# Mutating a minibinder against an archaeal PIN domain protein

The target is a ribonuclease PIN domain-containing protein from a Euryarchaeota archaeon, possibly one domain of the full protein.

Target sequence: MAQKAERVLDAGALLNSNFFLFERALIPPSVADEVKSRSEILVALIESGSVRIKSPSEKTVGKVRAVATEMGETGALSEADIDALALALEEKAVLITDDFHVQNVAEALGVEYQHVTERIREKRHWKRRCVNCGKTYPQRYRGVRCPICGGRIVYSSN

Starting minibinder, 66 residues: NSERERREREATRLMIKLGEMGLESAGNKKEVRAYRKLFLRLAKKHPELKEISEEVAEIFEELLAQ

Structure prediction before any mutation:
């Protein structure tokens, strides 16, 4: 197993997921380029150690591109997809992707993959908090008002 | 005010971390450039942080000049 990196994210996983679920993930430079609209969140994930940028070798990228070509998948895959597959192959990591075309090539390469939603369902890092007194409640608390002071209960990050 | 100071300290920490990640990626210019792009976007949002921004920018310039 790779030291502290067990997962590789494709751009879709990074763009469309709850960032709090990523604990030790790698992305290639090309995936970082595709998610510029979320650069502040990405920087925070890098600062916390949850995400790191790592470049796959050109040799492995070439191998992945060749496999994708043989399968007729190159038209459906971006450079970022190819790089994510190559990185996952080199690192023996699990590729996090919901893209069917990426998954097809991953299977041909022997790269294990998982859907994004399987990670999201188990990790919620928000809670319910009273804006007046600050008391916190479980995320499944449904009251609109704080039972202690009557203040509004809102979702809050921690 | 204290909220502005807190945001400025947070941005400073992030800039420093990006510089550190760049240094850890020395020798791989694709990785260095990726971290630099993130740094440049952060620095653009915080023009008041000139001193640290120039210091980190110099780190990336040195890494890419080699």
């Amino acid at each position: 197993m790779a030291q502290k990196a067990e997962r590789v994210l494709d751009a879709g996983a990074l763009l469309n997921s709850n960032f709090f679920l990523f604990e030790r993930a790698l992305i290639p430079p090309s995936v970082a380029d595709e998610v510029k609209s979320r650069s502040e969140i990405l920087v925070a994930l890098i600062e916390s150690g949850s995400v790191r940028i790592k470049s796959p070798s050109e040799k492995t990228v070439g191998k992945v591109r060749a496999v994708a070509t043989e399968m007729g998948e190159t038209g459906a895959l971006s450079e970022a997809d190819i790089d994510a597959l190559a990185l996952a192959l080199e690192e023996k990591a699990v590729l996090i992707t919901d893209d069917f075309h990426v998954q097809n090539v991953a299977e041909a390469l022997g790269v294990e993959y998982q859907h994004v939603t399987e990670r999201i369902r188990e990790k919620r890092h928000w809670k319910r908090r009273c804006v007046n007194c600050g008391k916190t409640y479980p995320q499944r608390y449904r009251g609109v008002r704080c039972p202690i002071c009557g203040g509004r209960i809102v979702y809050s990050s921690n | 005010n204290s909220e502005r100071e807190r945001r400025e300290r947070e941005a400073t920490r992030l800039m420093i971390k990006l510089g550190e990640m760049g240094l850890e990626s020395a020798g791989n210019k694709k990785e260095v450039r990726a971290y630099r792009k993130l740094f440049l976007r952060l620095a653009k949002k915080h023009p008041e942080l000139k001193e640290i921004s120039e210091e980190v920018a110099e780190i990336f310039e040195e890494l890419l000049a080699q």

The site centres on a target helix that presents hydrophobic Leu42, Val43 and Ile46 between acidic Glu40 and Glu47, along with a strand running from Arg52 to Lys54. The binder faces it with helices 1 and 2.

Every structure and binding outcome here is predicted by computation rather than measured. Each variant is compared with the baseline, the best design up to that point.

## L14E

Problem: Is predicted binding up, down or flat after L14E?

Solution: Up. On binder helix 1, glutamate rests against target Val43 and Glu47 as leucine does, and binder Leu18 gains contact with target Ile46. An acid beside Glu47 is not an obvious fit, so the benefit may lie in how the helix settles. L14E joins the baseline.

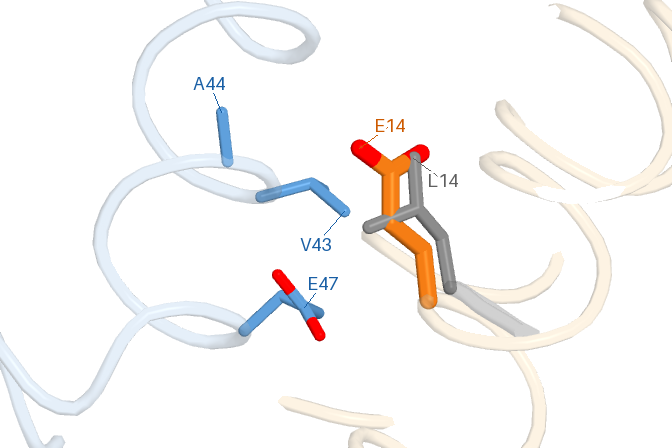
L14E, with the old side chain gray, the new one orange, and target Val43, Ala44 and Glu47 blue. Each close-up shows one of several predicted models, with close polar atoms joined by dashes; the text follows the consensus of the predictions, so the two can differ.

## Y35K

Problem: Is the Y35K variant predicted to bind more strongly?

Solution: No, it appears to bind more weakly. Tyr35, on binder helix 2, lies against target Ile46 and Ile53 and hydrogen-bonds to the Ile53 backbone. With lysine, the binder docks differently and residue 35 only grazes target Phe19. A flexible, charged chain probably suits the isoleucines poorly. Tyr35 stays.

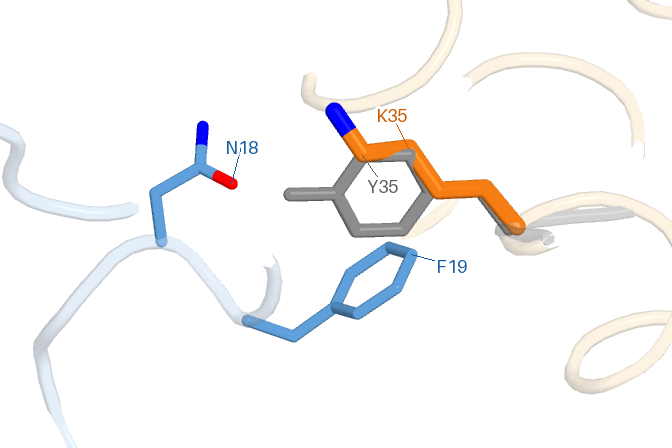
Y35K with target Asn18 and Phe19, the old binder overlaid on the new pose.

## L63V

Problem: In your opinion, does L63V push predicted affinity up or down?

Solution: Up. Neither side chain at this position on binder helix 3 makes lasting contact with the target, and binder Lys45 loses its packing against target Glu40. The contacts do not explain the gain. The baseline becomes L14E/L63V.

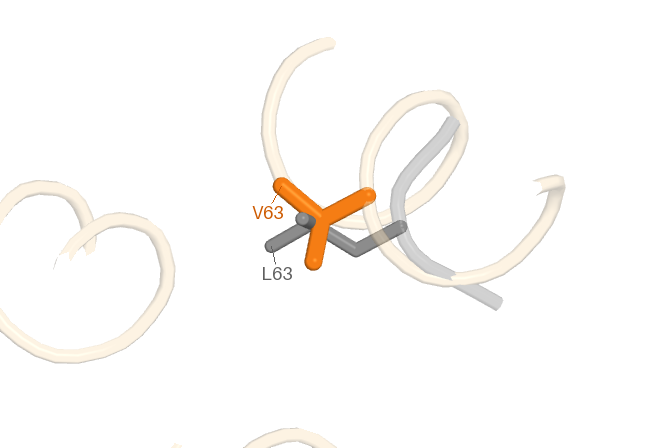
L63V, with no target residue near enough to draw.

## K30Y

Problem: Does modelled binding get worse or better with K30Y?

Solution: Much worse. Lys30, on binder helix 2, forms a salt bridge with target Glu58. Tyrosine cannot supply that positive charge, and it meets target Phe22 in a different binding arrangement. The charge pair may help position the binder. Lys30 stays.

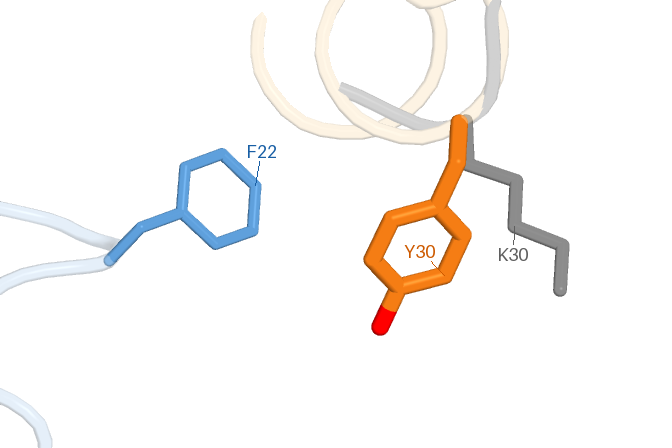
K30Y with target Phe22, the old binder overlaid on the new pose.

## K37R

Problem: Is predicted binding enhanced by K37R?

Solution: No, it is essentially unaltered. Lysine and arginine both form a salt bridge from binder helix 2 to target Asp33, suggesting that either positive group serves. The baseline keeps Lys37.

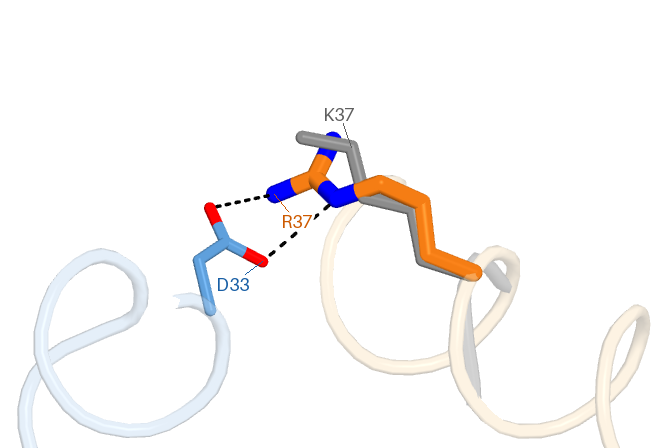
K37R beside target Asp33.

## E14L

Problem: Is computed binding diminished in the E14L variant?

Solution: Yes, greatly. The restored leucine still touches target Val43 and Glu47, but binder Lys17 and Leu18 both lose contact with target Ile46. This mirrors L14E and supports the inference that glutamate helps through its neighbours' packing. Glu14 stays.

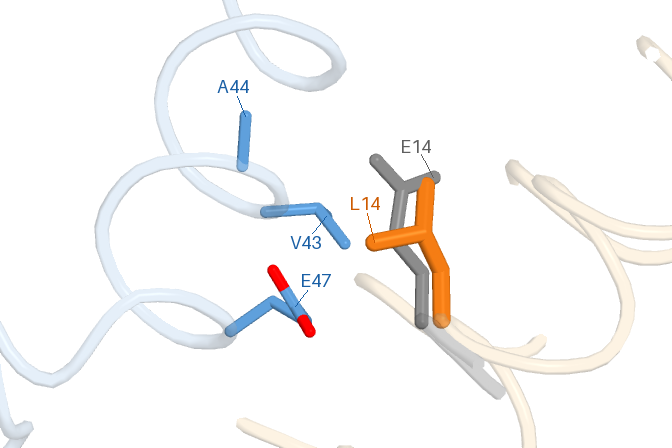
E14L beside target Val43, Ala44 and Glu47.

## Y35L

Problem: Up, down or flat: predicted binding after Y35L?

Solution: Far down. Binder Tyr35's contacts with target Ile46 and Ile53 disappear, and leucine lies against target Phe22 in an altered pose. Hydrophobicity alone seems insufficient. Leucine and lysine both lack the ring and its hydroxyl, although these variants cannot tell us which matters more. Tyr35 is retained.

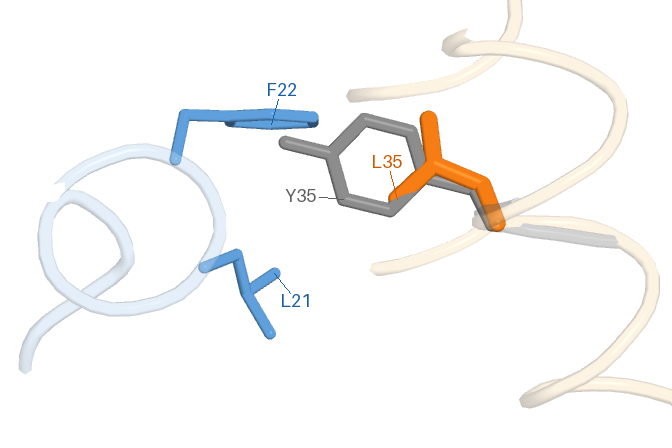
Y35L with target Leu21 and Phe22, the old binder overlaid on the new pose.

## L23R

Problem: Is the L23R variant predicted to bind more strongly?

Solution: Yes, much more strongly. Position 23, on binder helix 1, has no persistent target contact before or after, but binder Arg13 now leans against target Glu47. The effect is presumably indirect, and the contacts leave its size unexplained. The baseline becomes L14E/L23R/L63V.

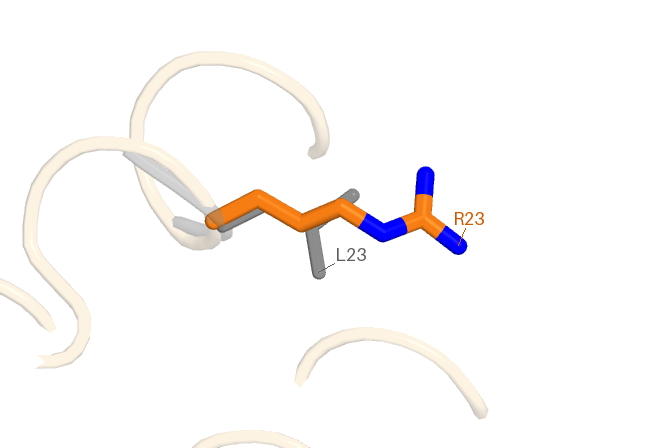
L23R, with no target residue near enough to draw.

## R41Y

Problem: Would you expect R41Y to push affinity up or down?

Solution: Sharply down, in the prediction. In this baseline, Arg41 on binder helix 2 hydrogen-bonds to target Ser39. Tyrosine instead presses against Ser39 and Glu40. Binder Arg13 also loses its salt bridge to target Glu47, and binder Lys17 its contact with target Ile46, so the rigid ring may unsettle helix 1 as well. Arg41 stays.

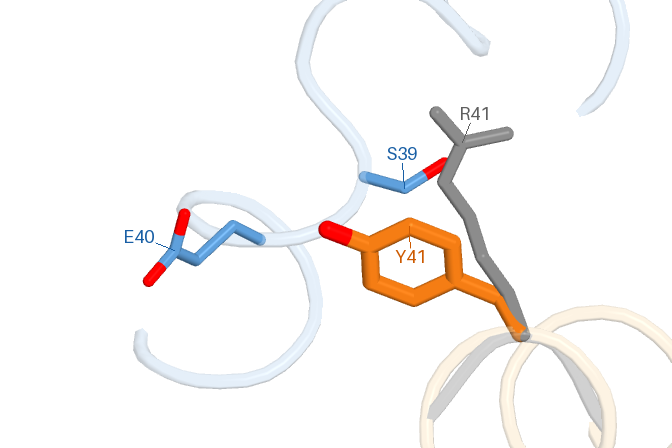
R41Y with target Ser39 and Glu40, the old binder overlaid on the new pose.

## K17L

Problem: Can you tell whether predicted binding gets worse or better with K17L?

Solution: Much worse, most likely. Lys17, on binder helix 1, lies across target Ile46 and Glu47, plausibly matching the first with its hydrocarbon stem and the second with its charge. The leucine variant cannot be placed reliably on the target, so its contacts are unknown. Lys17 stays.

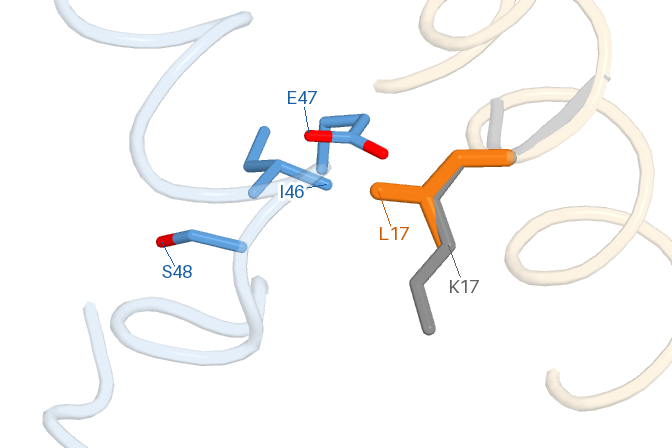
K17L overlaid on the earlier design's pose, with target Ile46, Glu47 and Ser48.

## K37R on L14E/L23R/L63V

Problem: Does K37R enhance modelled binding with Arg23 present?

Solution: No, it is about the same. Binder residue 37 again pairs with target Asp33 as either lysine or arginine, so the tolerance holds in both backgrounds. The baseline is unchanged.

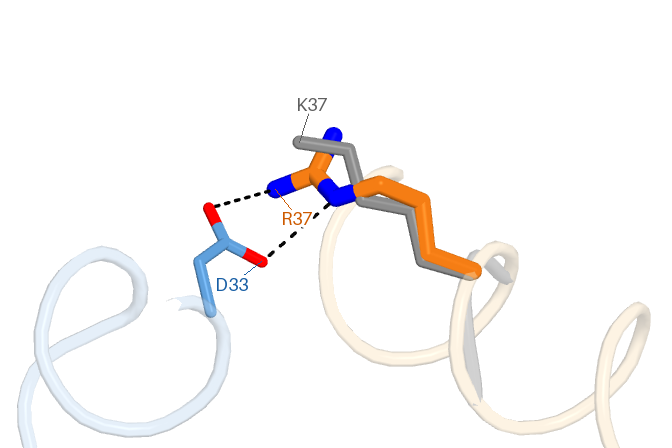
K37R with target Asp33, the old binder overlaid on the new pose.

## E31Q

Problem: Is predicted binding diminished in the E31Q variant?

Solution: Yes, severely. Glu31, on binder helix 2, sits against target Lys54 and Ser55 and hydrogen-bonds to the Ser55 backbone. With glutamine, no dependable docking emerges. The two side chains are similar in size, which suggests that the charged carboxylate matters, as a strong hydrogen-bond acceptor beside a lysine. Glu31 stays.

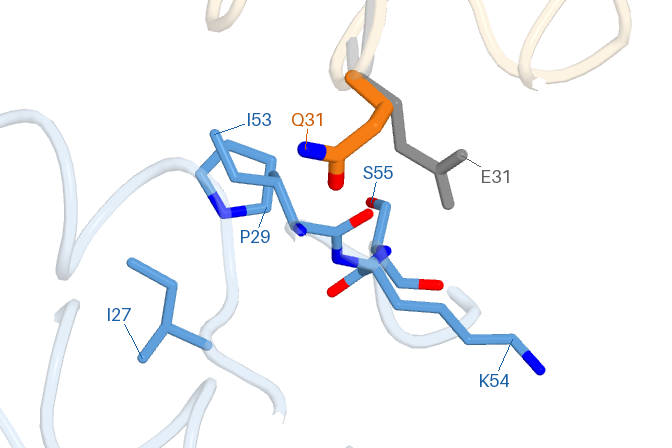
E31Q overlaid on the earlier design's pose, with target Ile27, Pro29, Ile53, Lys54 and Ser55.

## R13H

Problem: Is computed binding up, down or flat after R13H?

Solution: Flat. Arg13, on binder helix 1, touches target Glu47 and forms a salt bridge with it, whereas histidine only brushes it. That bridge seems dispensable, perhaps because water competes for both charges. The mutation is not carried forward.

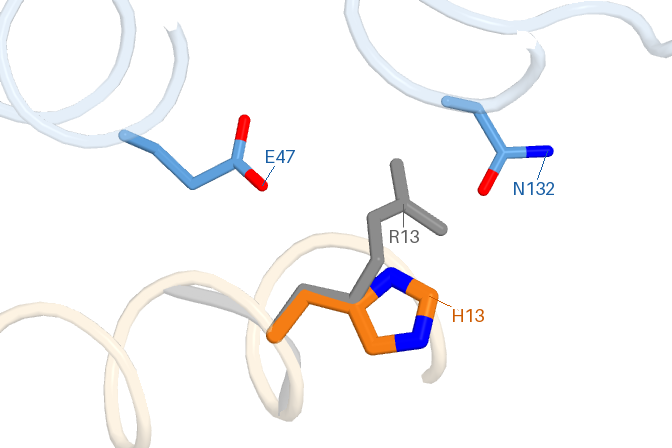
R13H with target Glu47 and Asn132, the old binder overlaid on the new pose.

## L42W

Problem: Is the L42W variant predicted to bind more strongly?

Solution: No, it appears weaker. Binder Leu42, on helix 2, hardly reaches target Val43, while tryptophan contacts both Glu40 and Val43. Binder Glu10 and Glu14 gain salt bridges to target Arg145 and Arg152, respectively, but binder Leu38 loses Val43. The bulky ring may displace packing worth more than the additions. Leucine stays.

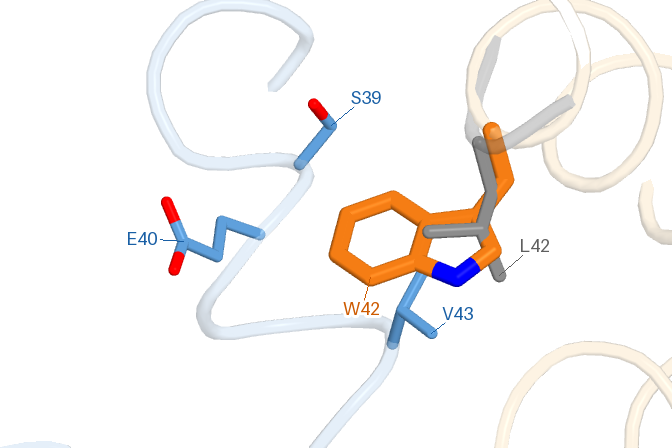
L42W with target Ser39, Glu40 and Val43, the old binder overlaid on the new pose.

## K45W

Problem: Which way do you think K45W pushes predicted affinity?

Solution: Far down. Lys45, on binder helix 2, contacts target Glu40 in this baseline and forms a salt bridge with it. Tryptophan turns to target Lys36 and Ser37. Binder Arg13 loses target Glu47, while binder Glu14 leaves target Val43 and comes close to Glu47's like charge. New contacts from binder Met21 to target Ile46 and binder Leu38 to target Ser39 apparently cannot offset the poorer charge pairing. Lys45 stays.

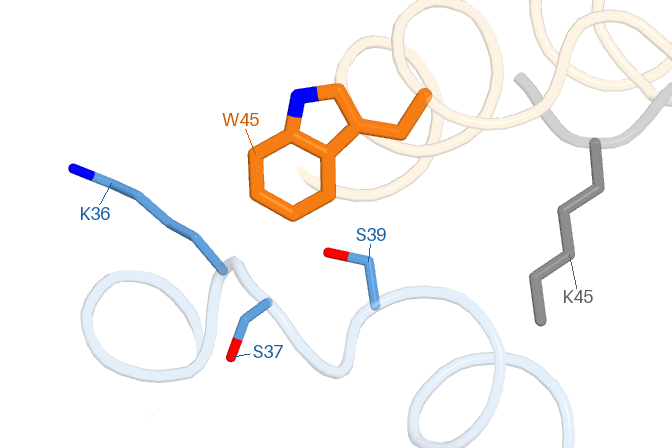
K45W with target Lys36, Ser37 and Ser39, the old binder overlaid on the new pose.

## G22A

Problem: Does modelled binding get worse or better with G22A?

Solution: Most likely neither. Position 22, on binder helix 1, makes no sustained target contact with either residue. Alanine generally favors helices more than glycine does, but no benefit shows here. Gly22 stays.

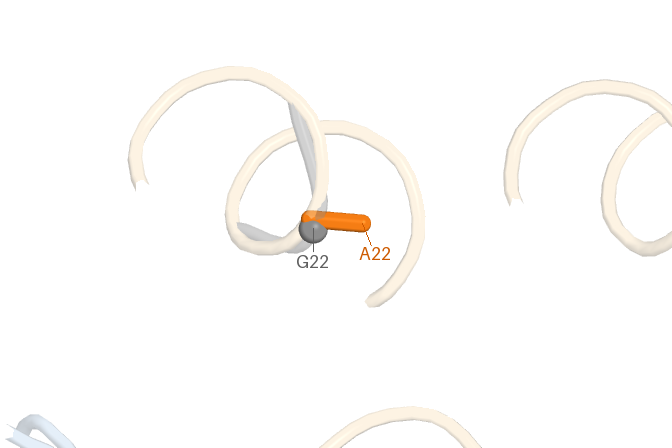
G22A, the old binder overlaid on the new pose, with no target residue near enough to draw.

## R13K

Problem: Is predicted binding enhanced by R13K?

Solution: No, it is essentially unaltered. Lysine keeps binder residue 13 against target Glu47 but lacks arginine's salt bridge. As with histidine, losing that bridge appears to cost little. Arg13 stays.

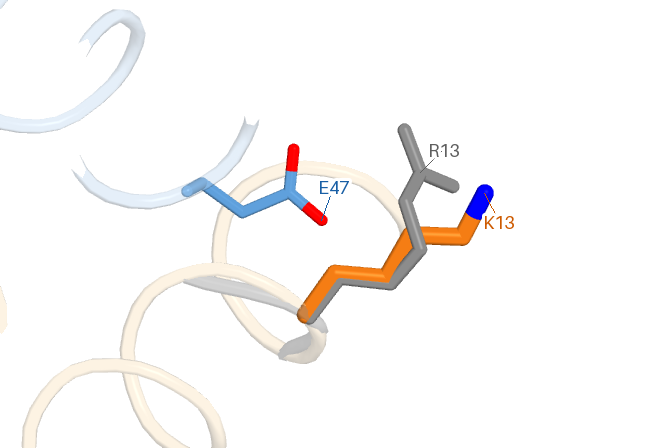
R13K beside target Glu47.

## The final design: L14E/L23R/L63V

The best design overall is L14E/L23R/L63V. It is predicted to bind far better than the starting design, and its interface is modelled with confidence.

Final sequence: NSERERREREATREMIKLGEMGRESAGNKKEVRAYRKLFLRLAKKHPELKEISEEVAEIFEEVLAQ

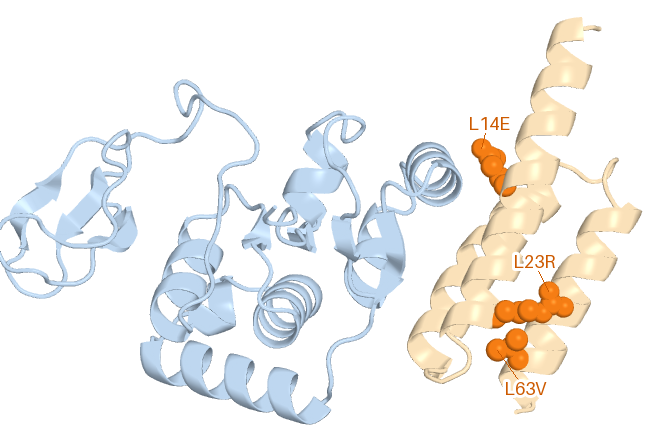
The final complex, with the target pale blue, the binder pale orange and the L14E/L23R/L63V side chains as orange spheres.

## What the predictions favor

The predictions favor a hydrophobic centre with specific polar contacts around it. Binder Leu18 and Leu38 together cover target Leu42, Val43 and Ile46. Binder Ala34 fits against target Pro29 and Ile53, and binder Met21 against target Arg52. These four positions are not mutated, so their roles rest on modelled contacts alone.

Along the target strand, the preferred binder residues are Tyr35 and Glu31, which both hydrogen-bond to backbone. Long, positive binder side chains suit the surroundings: Lys17 at target Ile46 and Glu47, Lys30 at Glu58, Arg41 at Ser39 and Lys45 at Glu40. Binder position 37 accepts lysine or arginine, and position 13 accepts those or histidine. Glutamate at 14, arginine at 23 and valine at 63 are each favored over leucine, probably through indirect effects.

The predictions argue against leucine at binder position 17, glutamine at 31, lysine or leucine at 35, tyrosine at 30 or 41, and tryptophan at 42 or 45. Every aromatic tried at those last four positions lowers predicted binding, even where it creates new contacts.